How does a binder grip a surface where greasy side chains sit among charged ones? Burying nonpolar groups is usually favorable, but a charge stripped of water needs a partner in return. That is the problem posed by the strands and loops of the bacterial ATP synthase epsilon chain.

The target sequence: MRTLNLKLITPARTVLEEEAEEVVANTRDGQITILAHHAPLVSILKPGELLIRLNGKEKPLVVAGGVIEMFENTLVILADTAEHVAEIDLERAEKRARELVEKLKEKSKLDINTYTSLSYMLERDRTRIEVFKKWRK

The starting binder, a nanobody: QVQLVESGGGLVRPGGSLRLSCAASGSISRILLSGWYRQAPGKQRELVARIGMFGITRYADSVKGRFTISRDNAKNAVYLQMNSLKPEDTAVYYCNAIVGGYGVREYWGQGTQVTVSS

Predicted complex (target, then binder):
């Protein structure tokens, strides 16, 4: 199967730089599957599973806050955060999600930017929890 | 709220040069990806050049070698140096930015006209 060149980068580190046969990502407009030599695209990532397939192996990650760009068989993912499933701390994610829910209950006291930011952070933690549970077996 | 303001467009003869500027106003945490698109009458908007937060650039084939995109992080500005201009470069040029932080947002400028004519 043909491969594409994948770079997954956050401000903190280069998370992955490798070949992939298939990348499944969650964008603002829905889930997309990217194969080698996919047409050029730029899409905004929402919090979600990023699934990388190569040589019969699957690498699940959680990514948040970013952009995905395909250009000349190179797929670049620029993300605020990215974690392999093995890096997810379920207890911490669940604690943060509970705290964020409590903060959001005071909706009438929040400006729109704060509400949007807290809602985004909650979606991110809920995604961490969901993906962790999917892959823990 | 972020606003993108283009400048530097105008009328120029074939072979001439122009430099477009795109300045961002408002609170900006981090530009993940920014660039220039253009639209000629009756045509779809197309990529001209794009630059990522780590300096990786992309160019449309039709402008490679003639146009250079650059960024000044201190000024929150993106530039397009356009050399050896041709009549087929005539279009409205739009600045675009994808900004990160708490939630990712996309912004477009109002556009600036570039006309290449004798």
């Amino acid at each position: 199967m043909r491969t594409l060149n994948l770079k997954l980068i956050t401000p903190a580190r280069t998370v992955l730089e490798e070949e992939a046969e298939e990348v499944v990502a969650n964008t603002r407009d829905g889930q997309i599957t990217i194969l080698a030599h996919h047409a050029p695209l730029v899409s905004i990532l929402k919090p979600g599973e990023l699934l990388i397939r190569l040589n019969g192996k699957e690498k699940p990650l959680v990514v948040a806050g970013g952009v995905i760009e395909m250009f000349e068989n190179t797929l670049v993912i620029l993300a605020d955060t990215a974690e392999h499933v093995a890096e997810i701390d379920l207890e911490r994610a669940e604690k943060r999600a509970r705290e964020l829910v409590e903060k959001l209950k005071e909706k009438s006291k929040l400006d729109i930017n704060t509400y949007t930011s807290l809602s985004y952070m909650l979606e991110r933690d809920r995604t961490r929890i969901e993906v962790f549970k999917k892959w823990r077996k | 709220q972020v606003q993108l303001v283009e400048s530097g467009g105008g009328l120029v003869r074939p072979g001439g040069s122009l430099r477009l500027s795109c300045a961002a106003s408002g609170s900006i945490s981090r530009i993940l990806l920014s660039g220039w698109y253009r639209q000629a009458p009756g045509k779809q908007r197309e990529l001209v050049a794009r630059i990522g937060m780590f300096g990786i650039t992309r160019y449309a084939d039709s402008v490679k070698g003639r146009f250079t995109i650059s960024r000044d992080n201190a000024k929150n500005a993106v530039y397009l140096q356009m050399n050896s201009l041709k009549p087929e470069d005539t279009a409205v040029y739009y600045c675009n930015a994808i900004v990160g932080g708490y939630g990712v947002r996309e912004y477009w400028g109002q556009g600036t006209q570039v006309t290449v004519s004798s």

Residues are numbered sequentially along each chain, without an antibody numbering scheme. Every structure and every effect on binding here is computed, not measured. Each candidate is made from the current lead, initially the starting binder, and compared with it.

## Candidate 1: L33I, R50K, V104A

Is a gain, a loss or no change predicted from L33I, R50K and V104A together?

Result: A large loss. In the lead, CDR1's L33 rests on target V42 and V67, CDR2's R50 forms a salt bridge with target E69, and CDR3's V104 covers target I44, G65 and G66. The candidate cannot be placed reliably, and no single edit can be blamed.

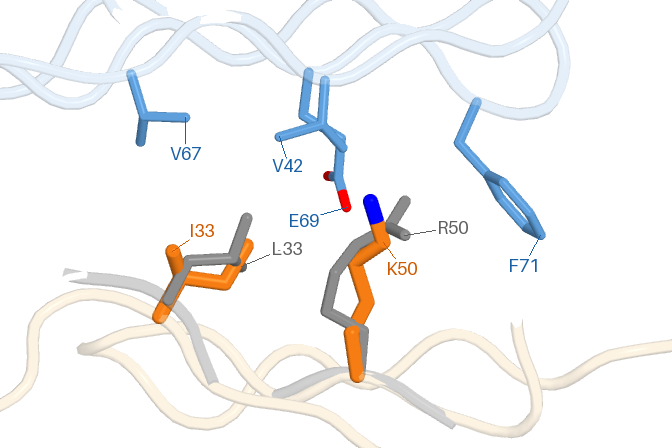
L33I and R50K overlaid on the earlier pose near target V42, V67, E69 and F71, with old side chains gray, new ones orange and target residues blue. Here and below, any dashes link polar atoms that lie close in one sampled model; only those that persist from model to model count as bonds in the text.

## Candidate 2: Y102W

True or false: Y102W, in CDR3, weakens predicted binding.

Result: True. The tyrosine lies against target S117 and M121, whereas tryptophan keeps only M121. The bulkier ring may fit this spot less well.

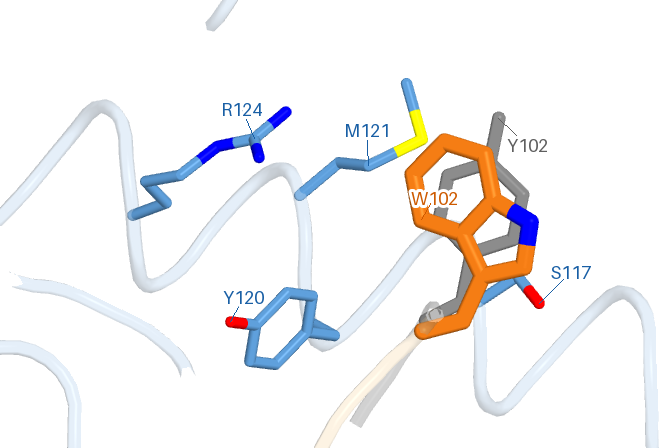
Y102W with target S117, Y120, M121 and R124.

## Candidate 3: R50S

Would the R50S variant be expected to bind better or worse than the current lead?

Result: Worse. Arginine leans on target V42 and pairs with E69, while the serine variant has no dependable placement. Short and uncharged, serine probably cannot replace that long reach to the acid.

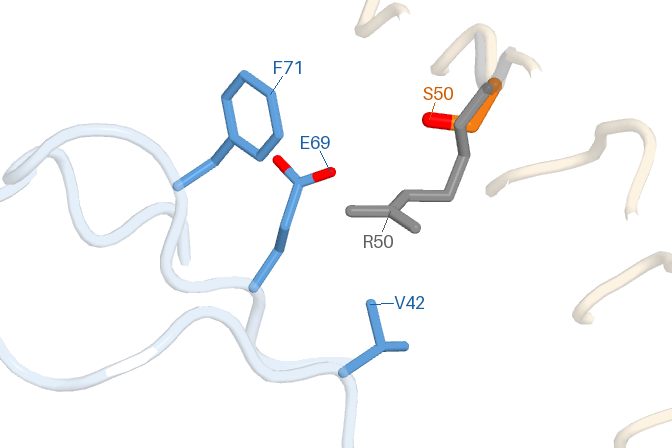
R50S overlaid on the earlier pose, with target V42, E69 and F71.

## Candidate 4: R105Y

Does R105Y, in CDR3, bring a predicted gain, loss or no change?

Result: A gain, and this becomes the current lead. Both side chains only graze target T116. Binder R58 now nestles against target E69, already its salt-bridge partner, but the contacts at 105 itself do not explain the improvement.

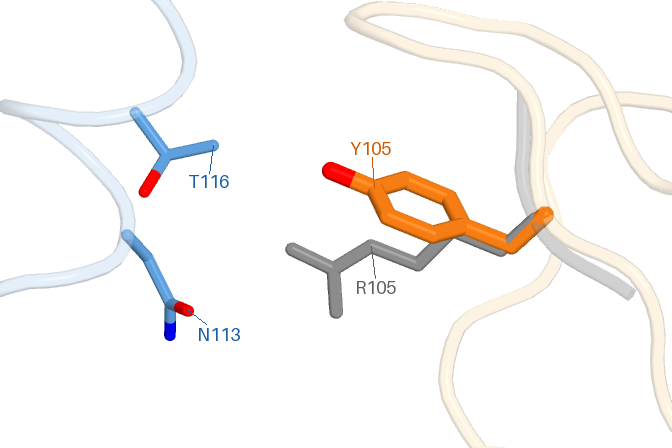
R105Y with target N113 and T116.

## Candidate 5: Y105I

True or false: Y105I lowers the modelled affinity.

Result: True. Tyrosine's light touch on target T116 disappears, isoleucine finds no lasting partner, and the binder sits differently. Greasiness alone seems insufficient here, though so faint a contact explains little.

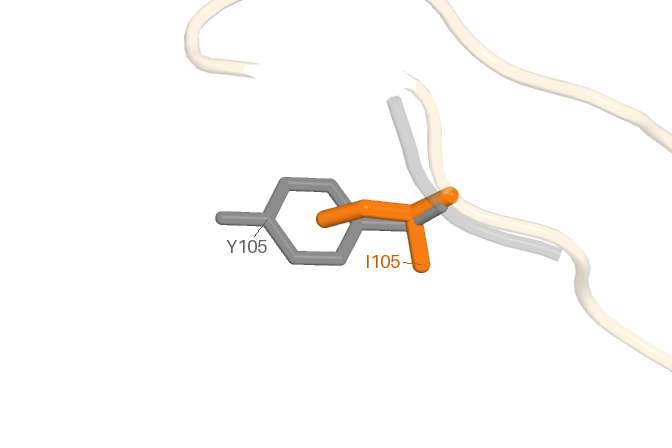
Y105I, with the old binder overlaid on the new pose and no target residue near enough to draw.

## Candidate 6: L32Y, R50K, I56L

With L32Y, R50K and I56L, should predicted binding be better or worse?

Result: Far worse. In the lead, CDR1's L32 lies over target G66 and V67, R50 pairs with target E69, and CDR2's I56 meets target V76. No trustworthy pose emerges. R50K also appears in candidate 1, which casts suspicion on lysine without isolating it.

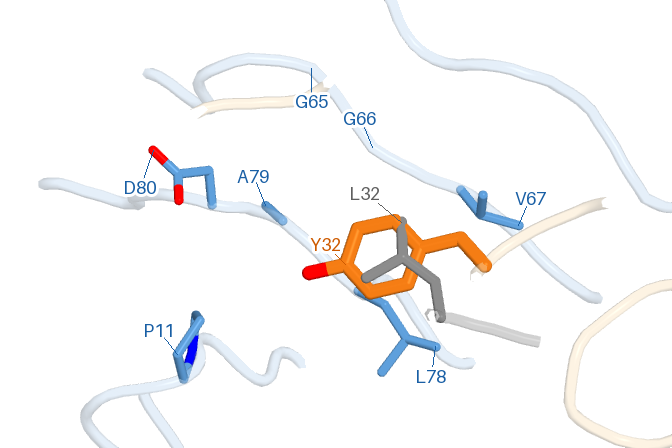
L32Y with target P11, G65, G66, V67, L78, A79 and D80.

## Candidate 7: R58N, G103F, V104D

Gain, loss or no change in the prediction from R58N, G103F and V104D?

Result: A loss. In CDR2, R58 gives up its salt bridge to target E69 and its contact with F71, and asparagine merely brushes V42. In CDR3, position 103 goes from skimming target Y120 to skimming D80. Binder D104 makes hydrogen bonds with target G66 and D80, but brings its negative charge near that aspartate's. The pose shifts, and binder R50 trades target E69 for D29. Lost pairing and repulsion may both contribute.

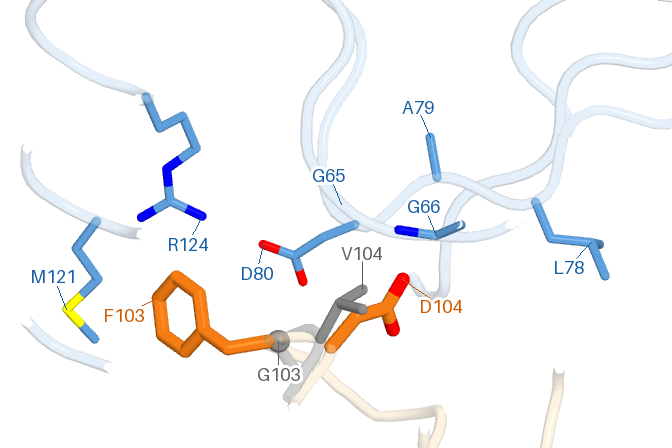
V104D and G103F, with the old binder overlaid on the new pose, near target G65, G66, L78, A79, D80, M121 and R124.

## Candidate 8: I98P

True or false: I98P, in CDR3, makes a weaker binder in the model.

Result: True, and by a wide margin. Isoleucine fits against the nonpolar target residues I44 and V67, and the proline variant has no convincing pose. Proline offers less reach and no backbone NH, so it may spoil both the packing and the loop's base.

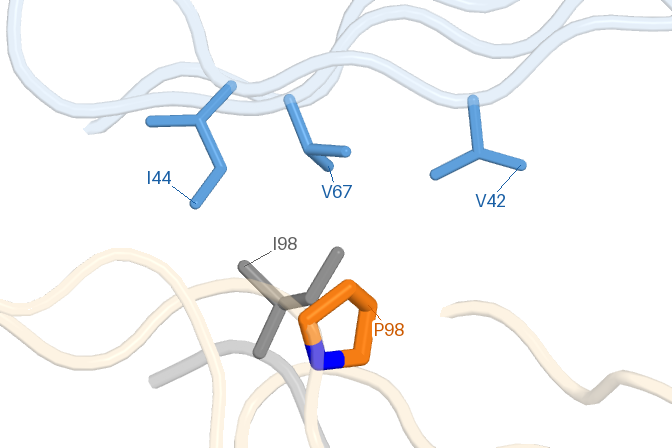
I98P overlaid on the earlier pose, with target V42, I44 and V67.

## Candidate 9: R30E

Would R30E, in CDR1, be expected to bind better or worse than the current lead?

Result: Neither; about the same. Arginine touches target P11 and forms a salt bridge with D80, whereas glutamate holds on to nothing and the binder adopts another pose. That bridge may be dispensable, though the changed pose clouds the comparison. The lead keeps R30.

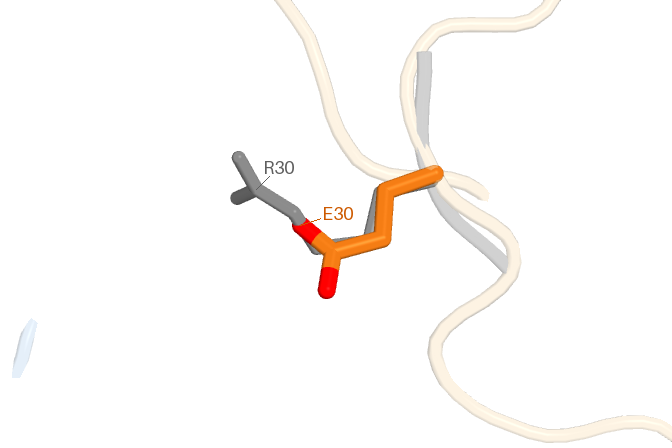
R30E, with the old binder overlaid on the new pose and no target residue within drawing range.

## Candidate 10: L32Y

Is a gain, a loss or no change expected from L32Y alone?

Result: A gain, carried forward into the lead. Tyrosine keeps leucine's contacts with target G66 and V67 and extends to D80, forming a hydrogen bond. A flat ring plausibly suits the surface that a glycine leaves open, while the hydroxyl serves the acid. Elsewhere, binder V104 gains a backbone hydrogen bond with target R28, and binder Y102 moves from target S117 and M121 to N113. Candidate 6 shows how companion edits can mask such a benefit.

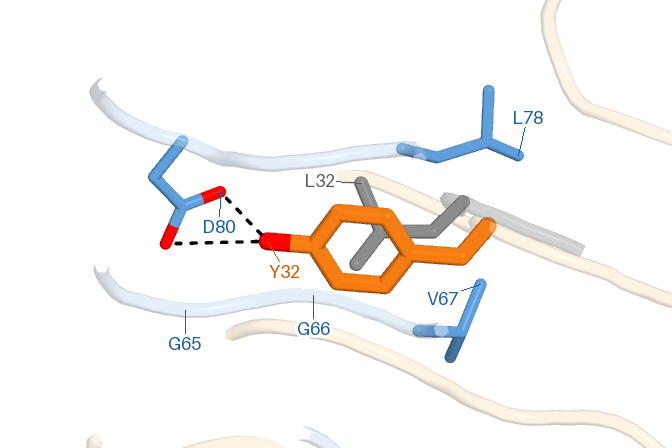
L32Y with target G65, G66, V67, L78 and D80.

## Candidate 11: Y32V, R50H, Y59R

True or false: Y32V, R50H and Y59R together weaken computed binding.

Result: True, greatly. Valine touches target V67 and L78 but loses G66 and D80. Histidine bonds to the backbone of target V42 in place of arginine's bridge to E69, and CDR2's position 59 loses its faint contact with target F71. The pose changes too, so the damage cannot be apportioned.

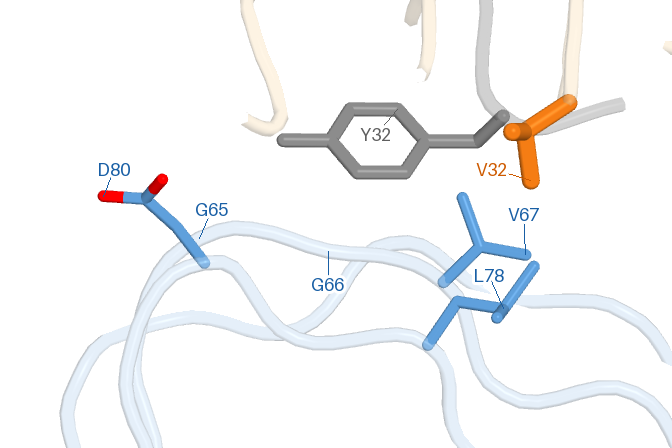
Y32V with target G65, G66, V67, L78 and D80.

## Candidate 12: V104S

Does the model have V104S binding better or worse than the current lead?

Result: Worse. Serine retains the backbone hydrogen bond with target R28 and adds one to the backbone of G66, but loses valine's contact with I44. Binder M53 also leaves target L78. An extra hydrogen bond apparently does not repay the lost nonpolar contact.

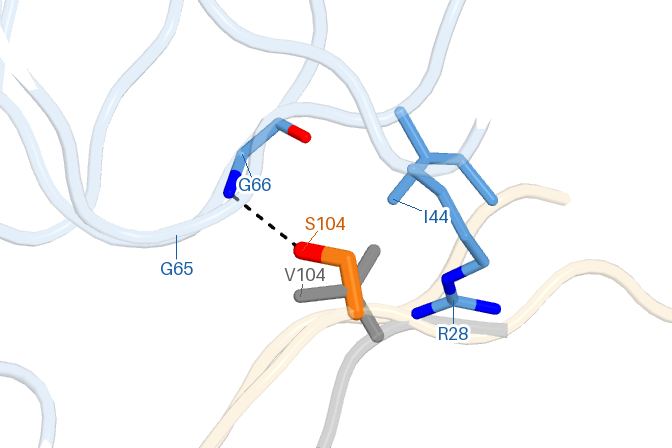
V104S with target R28, I44, G65 and G66.

## Candidate 13: R30S, Y32K, L33R

What is predicted for R30S, Y32K and L33R: gain, loss or no change?

Result: A large loss. These CDR1 edits replace R30 and Y32, both bonded to target D80, and L33, which covers target V42 and V67. The variant has no reliable placement. Bringing charges to that greasy patch is a plausible cause, though no edit is isolated.

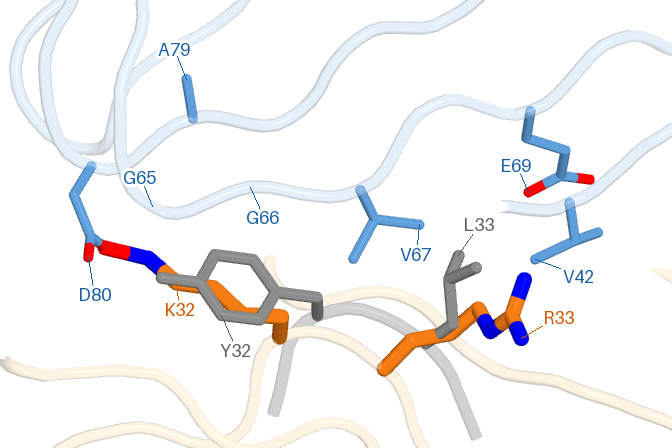
Y32K and L33R with target V42, G65, G66, V67, E69, A79 and D80.

## Candidate 14: R30F, L33F, Y105S

True or false: R30F, L33F and Y105S reduce predicted affinity.

Result: True, sharply. F30 touches target P11 but cannot bridge to D80. F33 keeps target V67 and exchanges V42 for E69 and L78, while serine at 105, like tyrosine, only skirts target R28 and I44. A ring crowding the acid E69 might hurt, but the contacts do not clearly explain so large a drop.

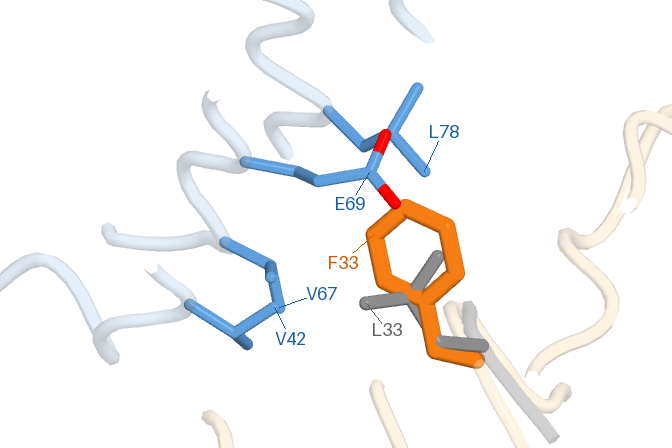
L33F with target V42, V67, E69 and L78.

## Candidate 15: L33I, G52H, F54A

Would L33I, G52H and F54A together be predicted to bind better or worse?

Result: Better, making this the current lead. I33 keeps target V67 and swaps V42 for L78. In CDR2, where G52 has no stable contact, histidine hydrogen-bonds to target E69 and lies against V76 and L78. A54 retains target I9 but gives up T10, P11 and L78, while binder M53 picks up target P11. Histidine's polar ring seems well matched to an acid beside nonpolar residues, but the credit belongs to the set.

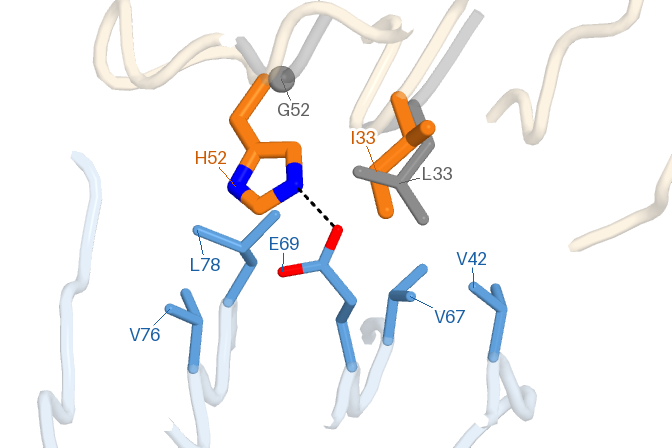
L33I and G52H with target V42, V67, E69, V76 and L78.

## Candidate 16: Y32P

Gain, loss or no change in modelled binding from Y32P?

Result: A large loss. Proline keeps target V67 and L78 but loses G66 and the hydrogen bond to D80. Binder V104 also loses its backbone bond with target R28. This supports the inference that tyrosine's reach and hydroxyl matter, although proline may also distort CDR1.

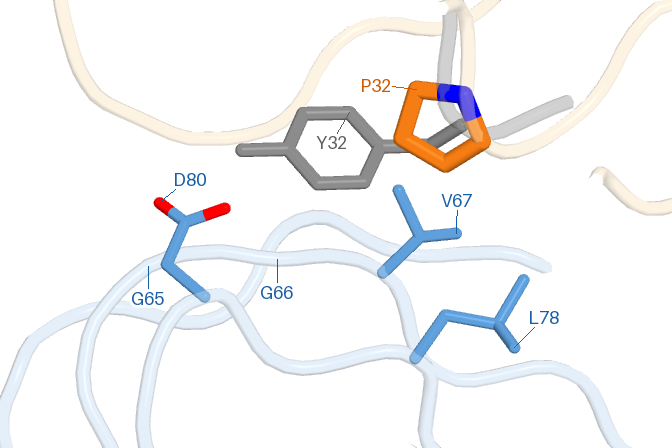
Y32P with target G65, G66, V67, L78 and D80.

## The final design

Candidate 15 is the best overall, carrying L32Y, L33I, G52H, F54A and R105Y. Its modelled interface is confident, and its predicted binding is far better than the start's.

Its sequence: QVQLVESGGGLVRPGGSLRLSCAASGSISRIYISGWYRQAPGKQRELVARIHMAGITRYADSVKGRFTISRDNAKNAVYLQMNSLKPEDTAVYYCNAIVGGYGVYEYWGQGTQVTVSS

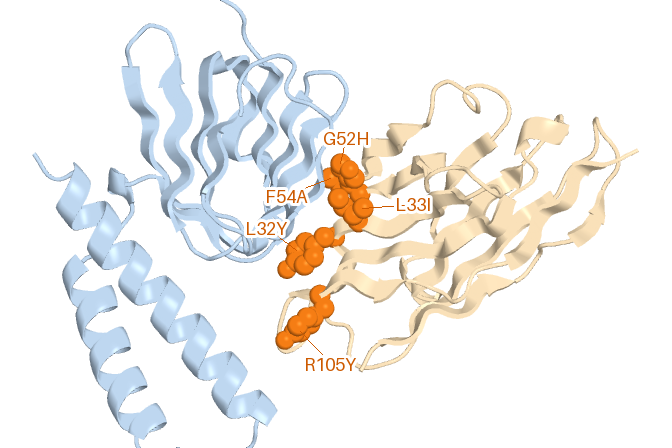
The final complex, with the target pale blue, the binder pale orange and side chains that differ from the start as orange spheres.

## What this target wants

The predictions favor nonpolar cover for target I44, V67, V76 and L78, with polar partners for the neighboring acids. Binder position 32 does best with tyrosine, spanning target G66 to D80. Binder I33, I98 and V104 supply compact, branched side chains for the greasy patch. Around target E69, the predictions favor arginine at binder 50, accompanied by R58 and H52, although histidine is tested only alongside I33 and A54. Tyrosine is preferred at binder 102 and 105, the latter for unclear reasons, while the salt bridge from binder 30 appears less essential.

The predictions argue against proline at binder 32 or 98, shortening R50, enlarging Y102 to tryptophan, and trading the nonpolar contact at 104 for a hydrogen bond. More tentatively, since the evidence comes from combined edits, they discourage charges over target V67 and an acid beside target D80.